Q: The target is the chemotaxis protein CheC from Oscillatoriales: MLLTEKQKIALSEFMKIVLSRRTATALSQLIGSDVTMKVAEVSLSPLSKLMTELPNQFNEDIVSVHQMFKGTMSGDALLLLNYSFAVKLTNLLRPDQEDYNLHLNVSSCEVLMEAGNILLNSYINMLGTLMGSQFTFSIPTFQIEPLPDLVKSLMMGKNEVRYVLMVDTTFQFYHNSVRGSLVFVSGVIPLSCLIKGIEASIDLAIPNP

The starting design is a 72-residue minibinder: SRDERIRRAIKGFIQQLLDFSEATGDESLKSKAEKFRDYFYRSDDVEQLRDIGDRFFLLFKAKKHIWEEENN

Where do they meet?

A: All structures and binding changes here are computed predictions, not observations. The binder's third helix covers a hydrophobic surface that includes target F14, I195, I198 and I202, while its second helix reaches target I206 and P207. The site also carries charge: positive R21 and R22, and negative E199 and D203.

Q: The first trial makes the binder substitutions R50K/D51E. What happens?

A: Binder R50 lies against the similarly charged target R21, and binder D51 forms a salt bridge with target R22. Predicted affinity is lower, so the start remains the working design. The variant has no reliable pose, but since both charges are preserved, side-chain shape may matter.

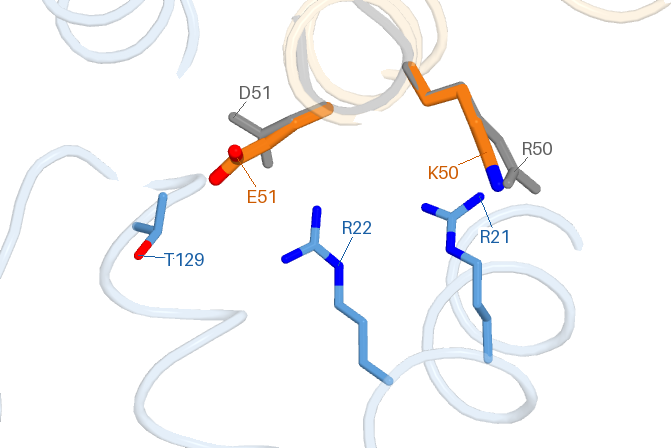
R50K/D51E overlaid on the earlier pose near target R21, R22 and T129, with old side chains gray, new ones orange and target residues blue. These views use one predicted model apiece and draw its polar contacts as dashes; only those that persist from model to model count as bonds in the text.

Q: What about Q48M/R55L?

A: Binder Q48 grazes target A205 and P207; binder R55 rests on target S201, I202 and A205 and hydrogen-bonds to the S201 backbone. The pair is computed to be unfavorable. Its placement is uncertain, though leucine's side chain cannot supply that hydrogen bond.

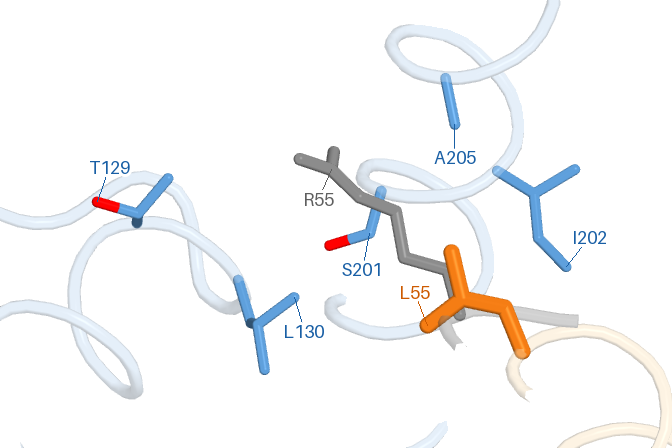
R55L beside target T129, L130, S201, I202 and A205.

Q: And Q48S/L59M?

A: Alongside the peripheral Q48, this changes binder L59, which contacts target E199 and I202. The modelled interface deteriorates sharply, leaving no dependable contacts to explain why.

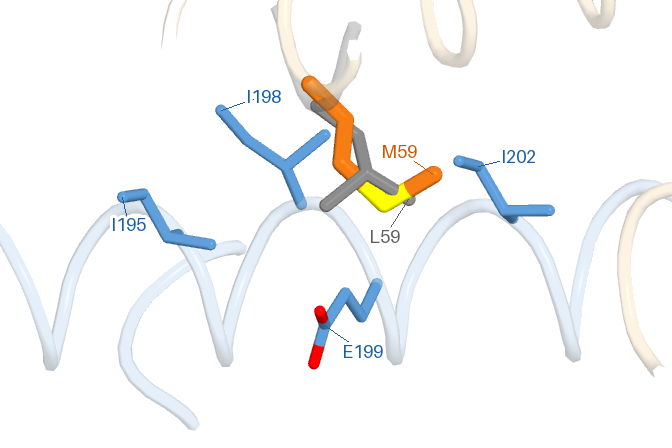
L59M among target I195, I198, E199 and I202.

Q: How does K32N/I52L/H65N fare?

A: Binder K32 pairs with target D203, I52 sits against target A205 and I206, and H65 meets target K6 and Q7. The variant is far inferior by the score and cannot be placed reliably. Removing the salt bridge may contribute, but no substitution is tested alone.

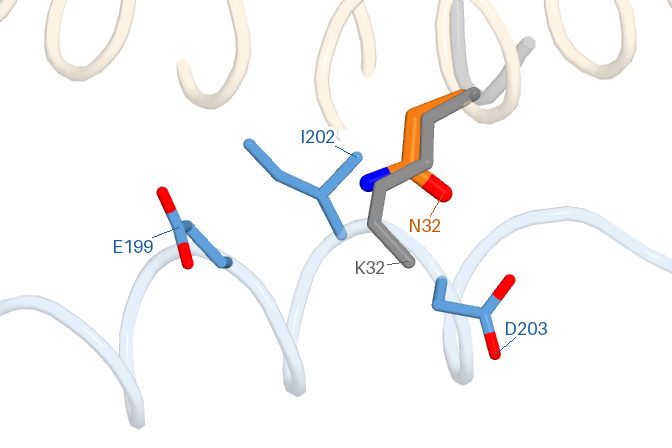
K32N near target E199, I202 and D203.

Q: What does R42L/E69Q do?

A: Binder R42 hydrogen-bonds to the backbone of target P207 and touches P209, while binder E69 only brushes target T4. Predicted affinity falls. The pose is unresolved, so loss of the hydrogen bond is only a plausible cause.

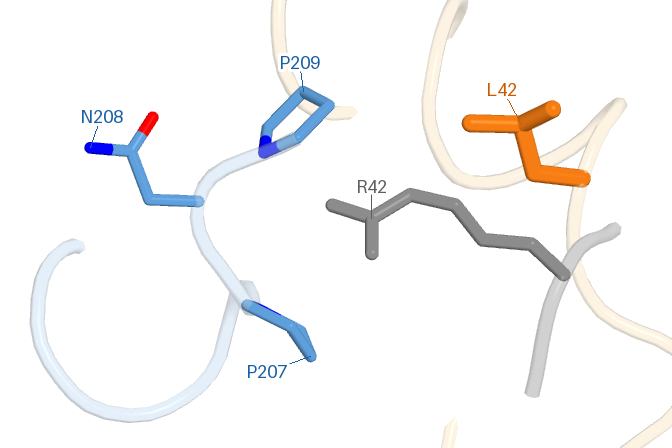
R42L beside target P207, N208 and P209.

Q: And R42K/L59R?

A: This replaces the same arginine and the leucine lying on target E199 and I202. It is computed to be strongly unfavorable. No trustworthy pose emerges, though a charge at binder position 59 may suit its partly hydrophobic surroundings poorly.

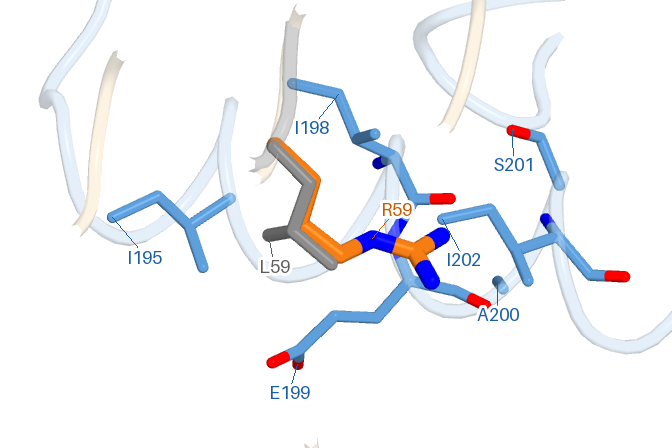
L59R overlaid on the earlier pose near target I195, I198, E199 and I202.

Q: What comes of D51Q/H65Q/E69Q?

A: Binder D51 pairs with target R22, H65 contacts target K6 and Q7, and E69 skims target T4. The modelled interface deteriorates. The new contacts are uncertain, but neutral glutamine cannot keep the salt bridge, which may be part of the cost.

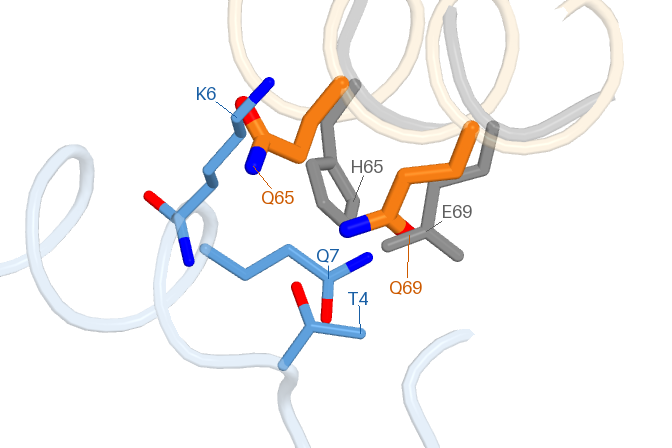
H65Q/E69Q overlaid on the earlier pose near target T4, K6 and Q7.

Q: How about S28Y/D54I/E69T?

A: Binder S28 and E69 hardly reach the target, whereas D54 forms salt bridges with target R21 and R22. Predicted affinity is much lower. There is no firm pose, but putting a hydrophobic side chain in place of an acid beside two arginines is a likely liability.

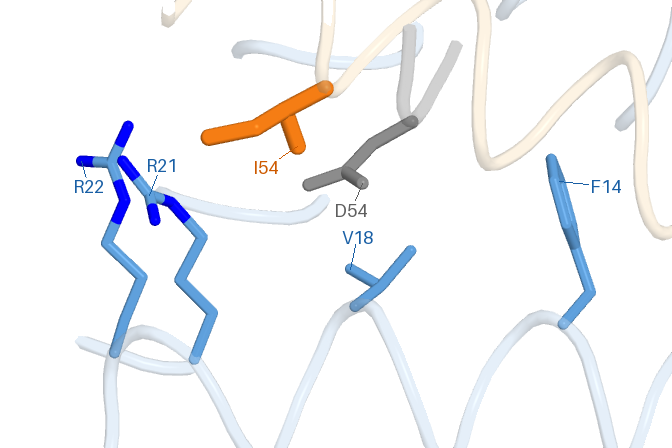
D54I near target F14, V18, R21 and R22.

Q: What happens with K32R/H65A?

A: Binder K32 touches target E199 and pairs with D203; binder H65 lies against target K6 and Q7. The result is superior by the score and becomes the working design. Binder R32 forms salt bridges with both target acids, while A65 only grazes target K6 and A10. Elsewhere, binder F57 gains target I17 and binder K35 leaves target I206. Either the added salt bridge or the smaller residue at 65 could be helping.

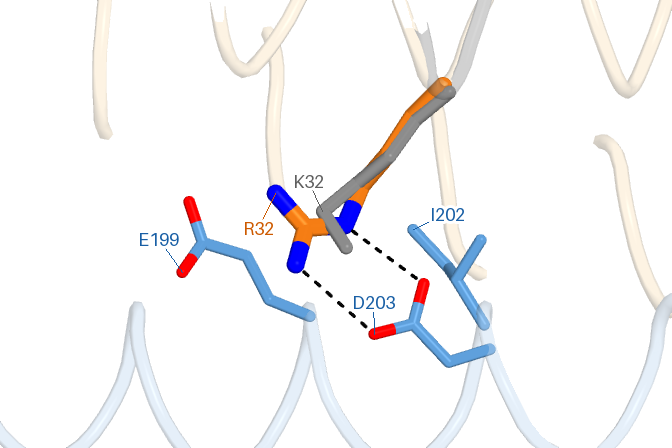
K32R beside target E199, I202 and D203.

Q: And D54E/K61L on that design?

A: Here binder D54 pairs with target R21, and K61 makes slight contact with target A10 and E13. The modelled interface improves greatly, and both substitutions are carried forward. In a shifted pose, binder E54 reaches target R21, R22, L19 and L130, and binder L61 meets target L44. Binder I6 and F13 gain hydrophobic contacts, although R55 loses its hydrogen bond and L58 leaves target F14. Added hydrophobic burial may explain the gain, but the shift makes credit hard to assign.

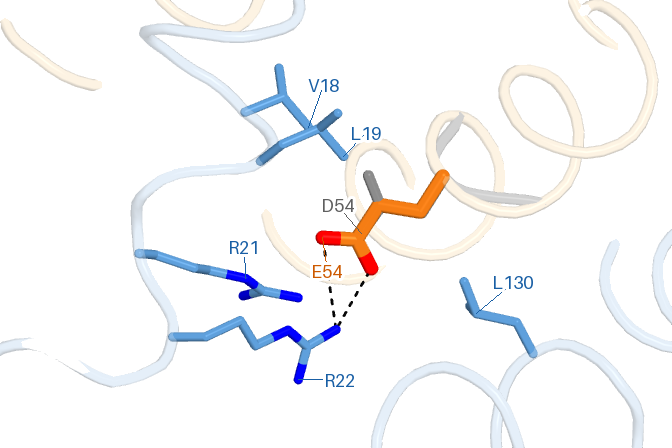
D54E near target L19, R21, R22 and L130, with the old binder overlaid on the new pose.

Q: What does R32K/E54D/F57L do?

A: Binder R32 and E54 hold the salt bridges just described, and F57 now contacts target L11, F14, M15, L19 and V42. Predicted affinity is higher, making this the working design. The pose moves again: binder K32 pairs with target D203, D54 holds both target arginines, and L57 touches target F14. Binder R55 regains its hydrogen bond, L58 recovers target F14 and L59 adds target I198, while binder I6 and F13 lose their recent contacts.

The smaller leucine may let the helix settle better. Since positions 32 and 54 revert, neither longer side chain appears essential.

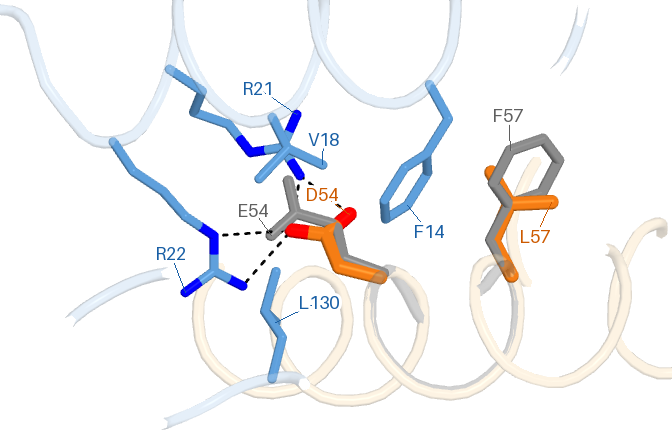
E54D/F57L near target F14, V18, R21 and R22, with the old binder overlaid on the new pose.

Q: How does D54T/L59R/A62L compare?

A: Binder D54 engages target V18, R21 and R22; binder L59 nestles among target I195, I198, E199 and I202; binder A62 touches target I195. The combination is computed to be strongly unfavorable and is not kept. In an altered pose, binder T54 has no stable contact, R59 pairs with target E199 but leaves the isoleucines, and L62 meets target L194 and I195. Binder D51 also loses target R22. The new salt bridge probably cannot repay these losses.

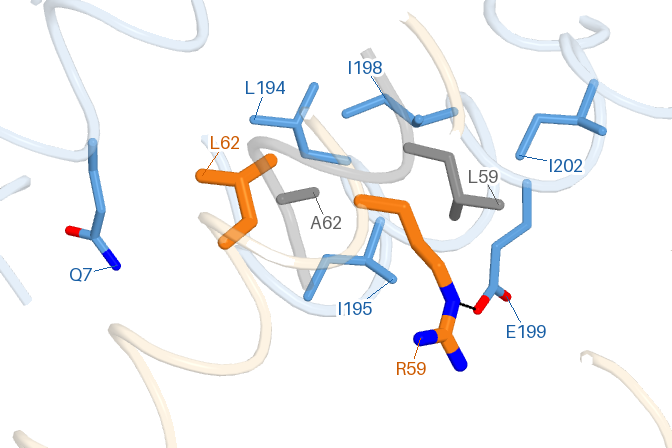
L59R/A62L among target L194, I195, I198, E199 and I202.

Q: What about A62V/A65K?

A: Binder A62 sits on target I195, and A65 lightly brushes target Q7 and L191. Predicted affinity is far lower, so the working design stands. Binder V62 still touches target I195, and K65 reaches target K6, Q7 and A10. However, binder L59 and K63 lose target I195, and L61 loses target A10. The added bulk may prop the helix away from the surface.

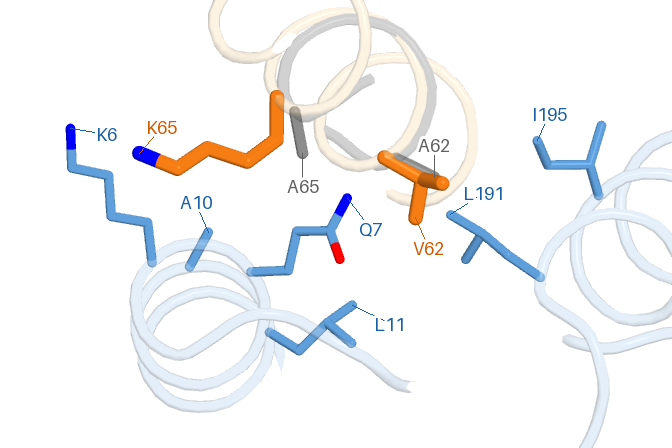
A62V/A65K near target K6, Q7, A10 and I195, with the old binder overlaid on the new pose.

Q: And L58M/K63W/E69F?

A: Binder L58 contacts target F14 and I198, K63 touches target I195 and pairs with E199, and binder E69 meets target M1. The modelled interface deteriorates severely. The binder shifts, putting M58 on target M126, L130 and I198, W63 on target L11 and I195, and F69 on target L44 and Y163. Salt bridges from binder positions 51, 54 and 63 are lost, which may outweigh the new hydrophobic contacts.

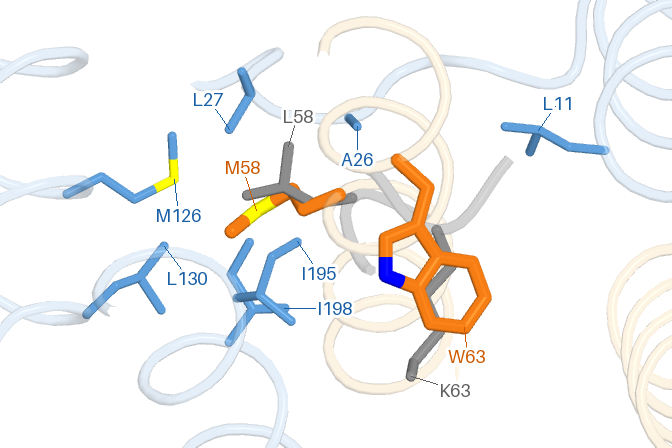
L58M/K63W near target L11, M126, L130, I195 and I198, with the old binder overlaid on the new pose.

Q: What comes of L57F/L59V?

A: Binder L57 touches target F14, and L59 spans target I195, I198, E199 and I202. This variant is far inferior by the score. Binder F57 keeps target F14 and adds I17, but binder V59 retains only target E199, and binder I66 leaves target L191. Valine probably lacks leucine's fit among the isoleucines, although F57 may share the cost.

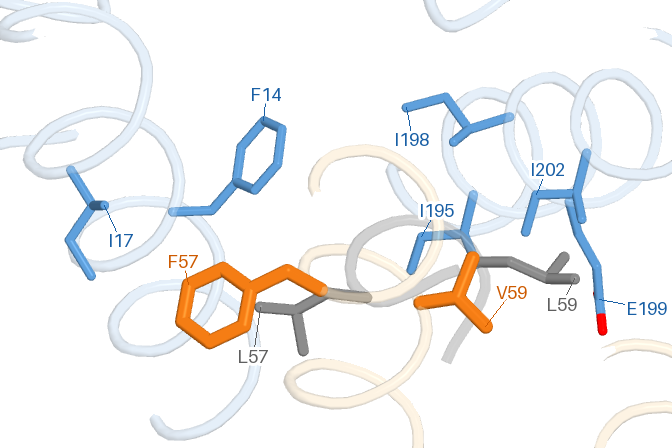
L57F/L59V near target F14, I17, I195, I198, E199 and I202.

Q: Which design ranks best overall?

A: The one produced by R32K/E54D/F57L. It differs from the start by F57L/K61L/H65A, has much higher predicted affinity and is modelled with confidence. Its sequence is: SRDERIRRAIKGFIQQLLDFSEATGDESLKSKAEKFRDYFYRSDDVEQLRDIGDRFLLLFLAKKAIWEEENN

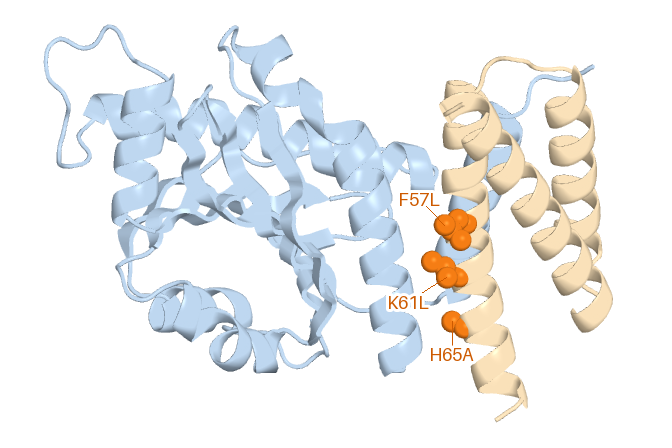
The whole final complex, with the target pale blue, the binder pale orange and side chains that differ from the start as orange spheres.

Q: What does this target want from a binder?

A: The predictions favor a leucine-rich helix face: binder L57, L58 and L61 around target F14, and binder L59 among target I195, I198 and I202. Binder Y39, I52 and F56 cover target I206, and alanine suits binder positions 62 and 65.

Around this core, they favor acids at binder 51 and 54 facing the target arginines, positive residues at 32 and 63 facing target D203 and E199, and binder R55 for its hydrogen bond to the target backbone.

They disfavor removing the acid at 54, enlarging 62 and 65 together, and trading salt bridges for hydrophobic bulk. Every variant replacing binder R42, D51 or L59 also ranks lower, though each carries other substitutions, so preferences at single positions remain inferences.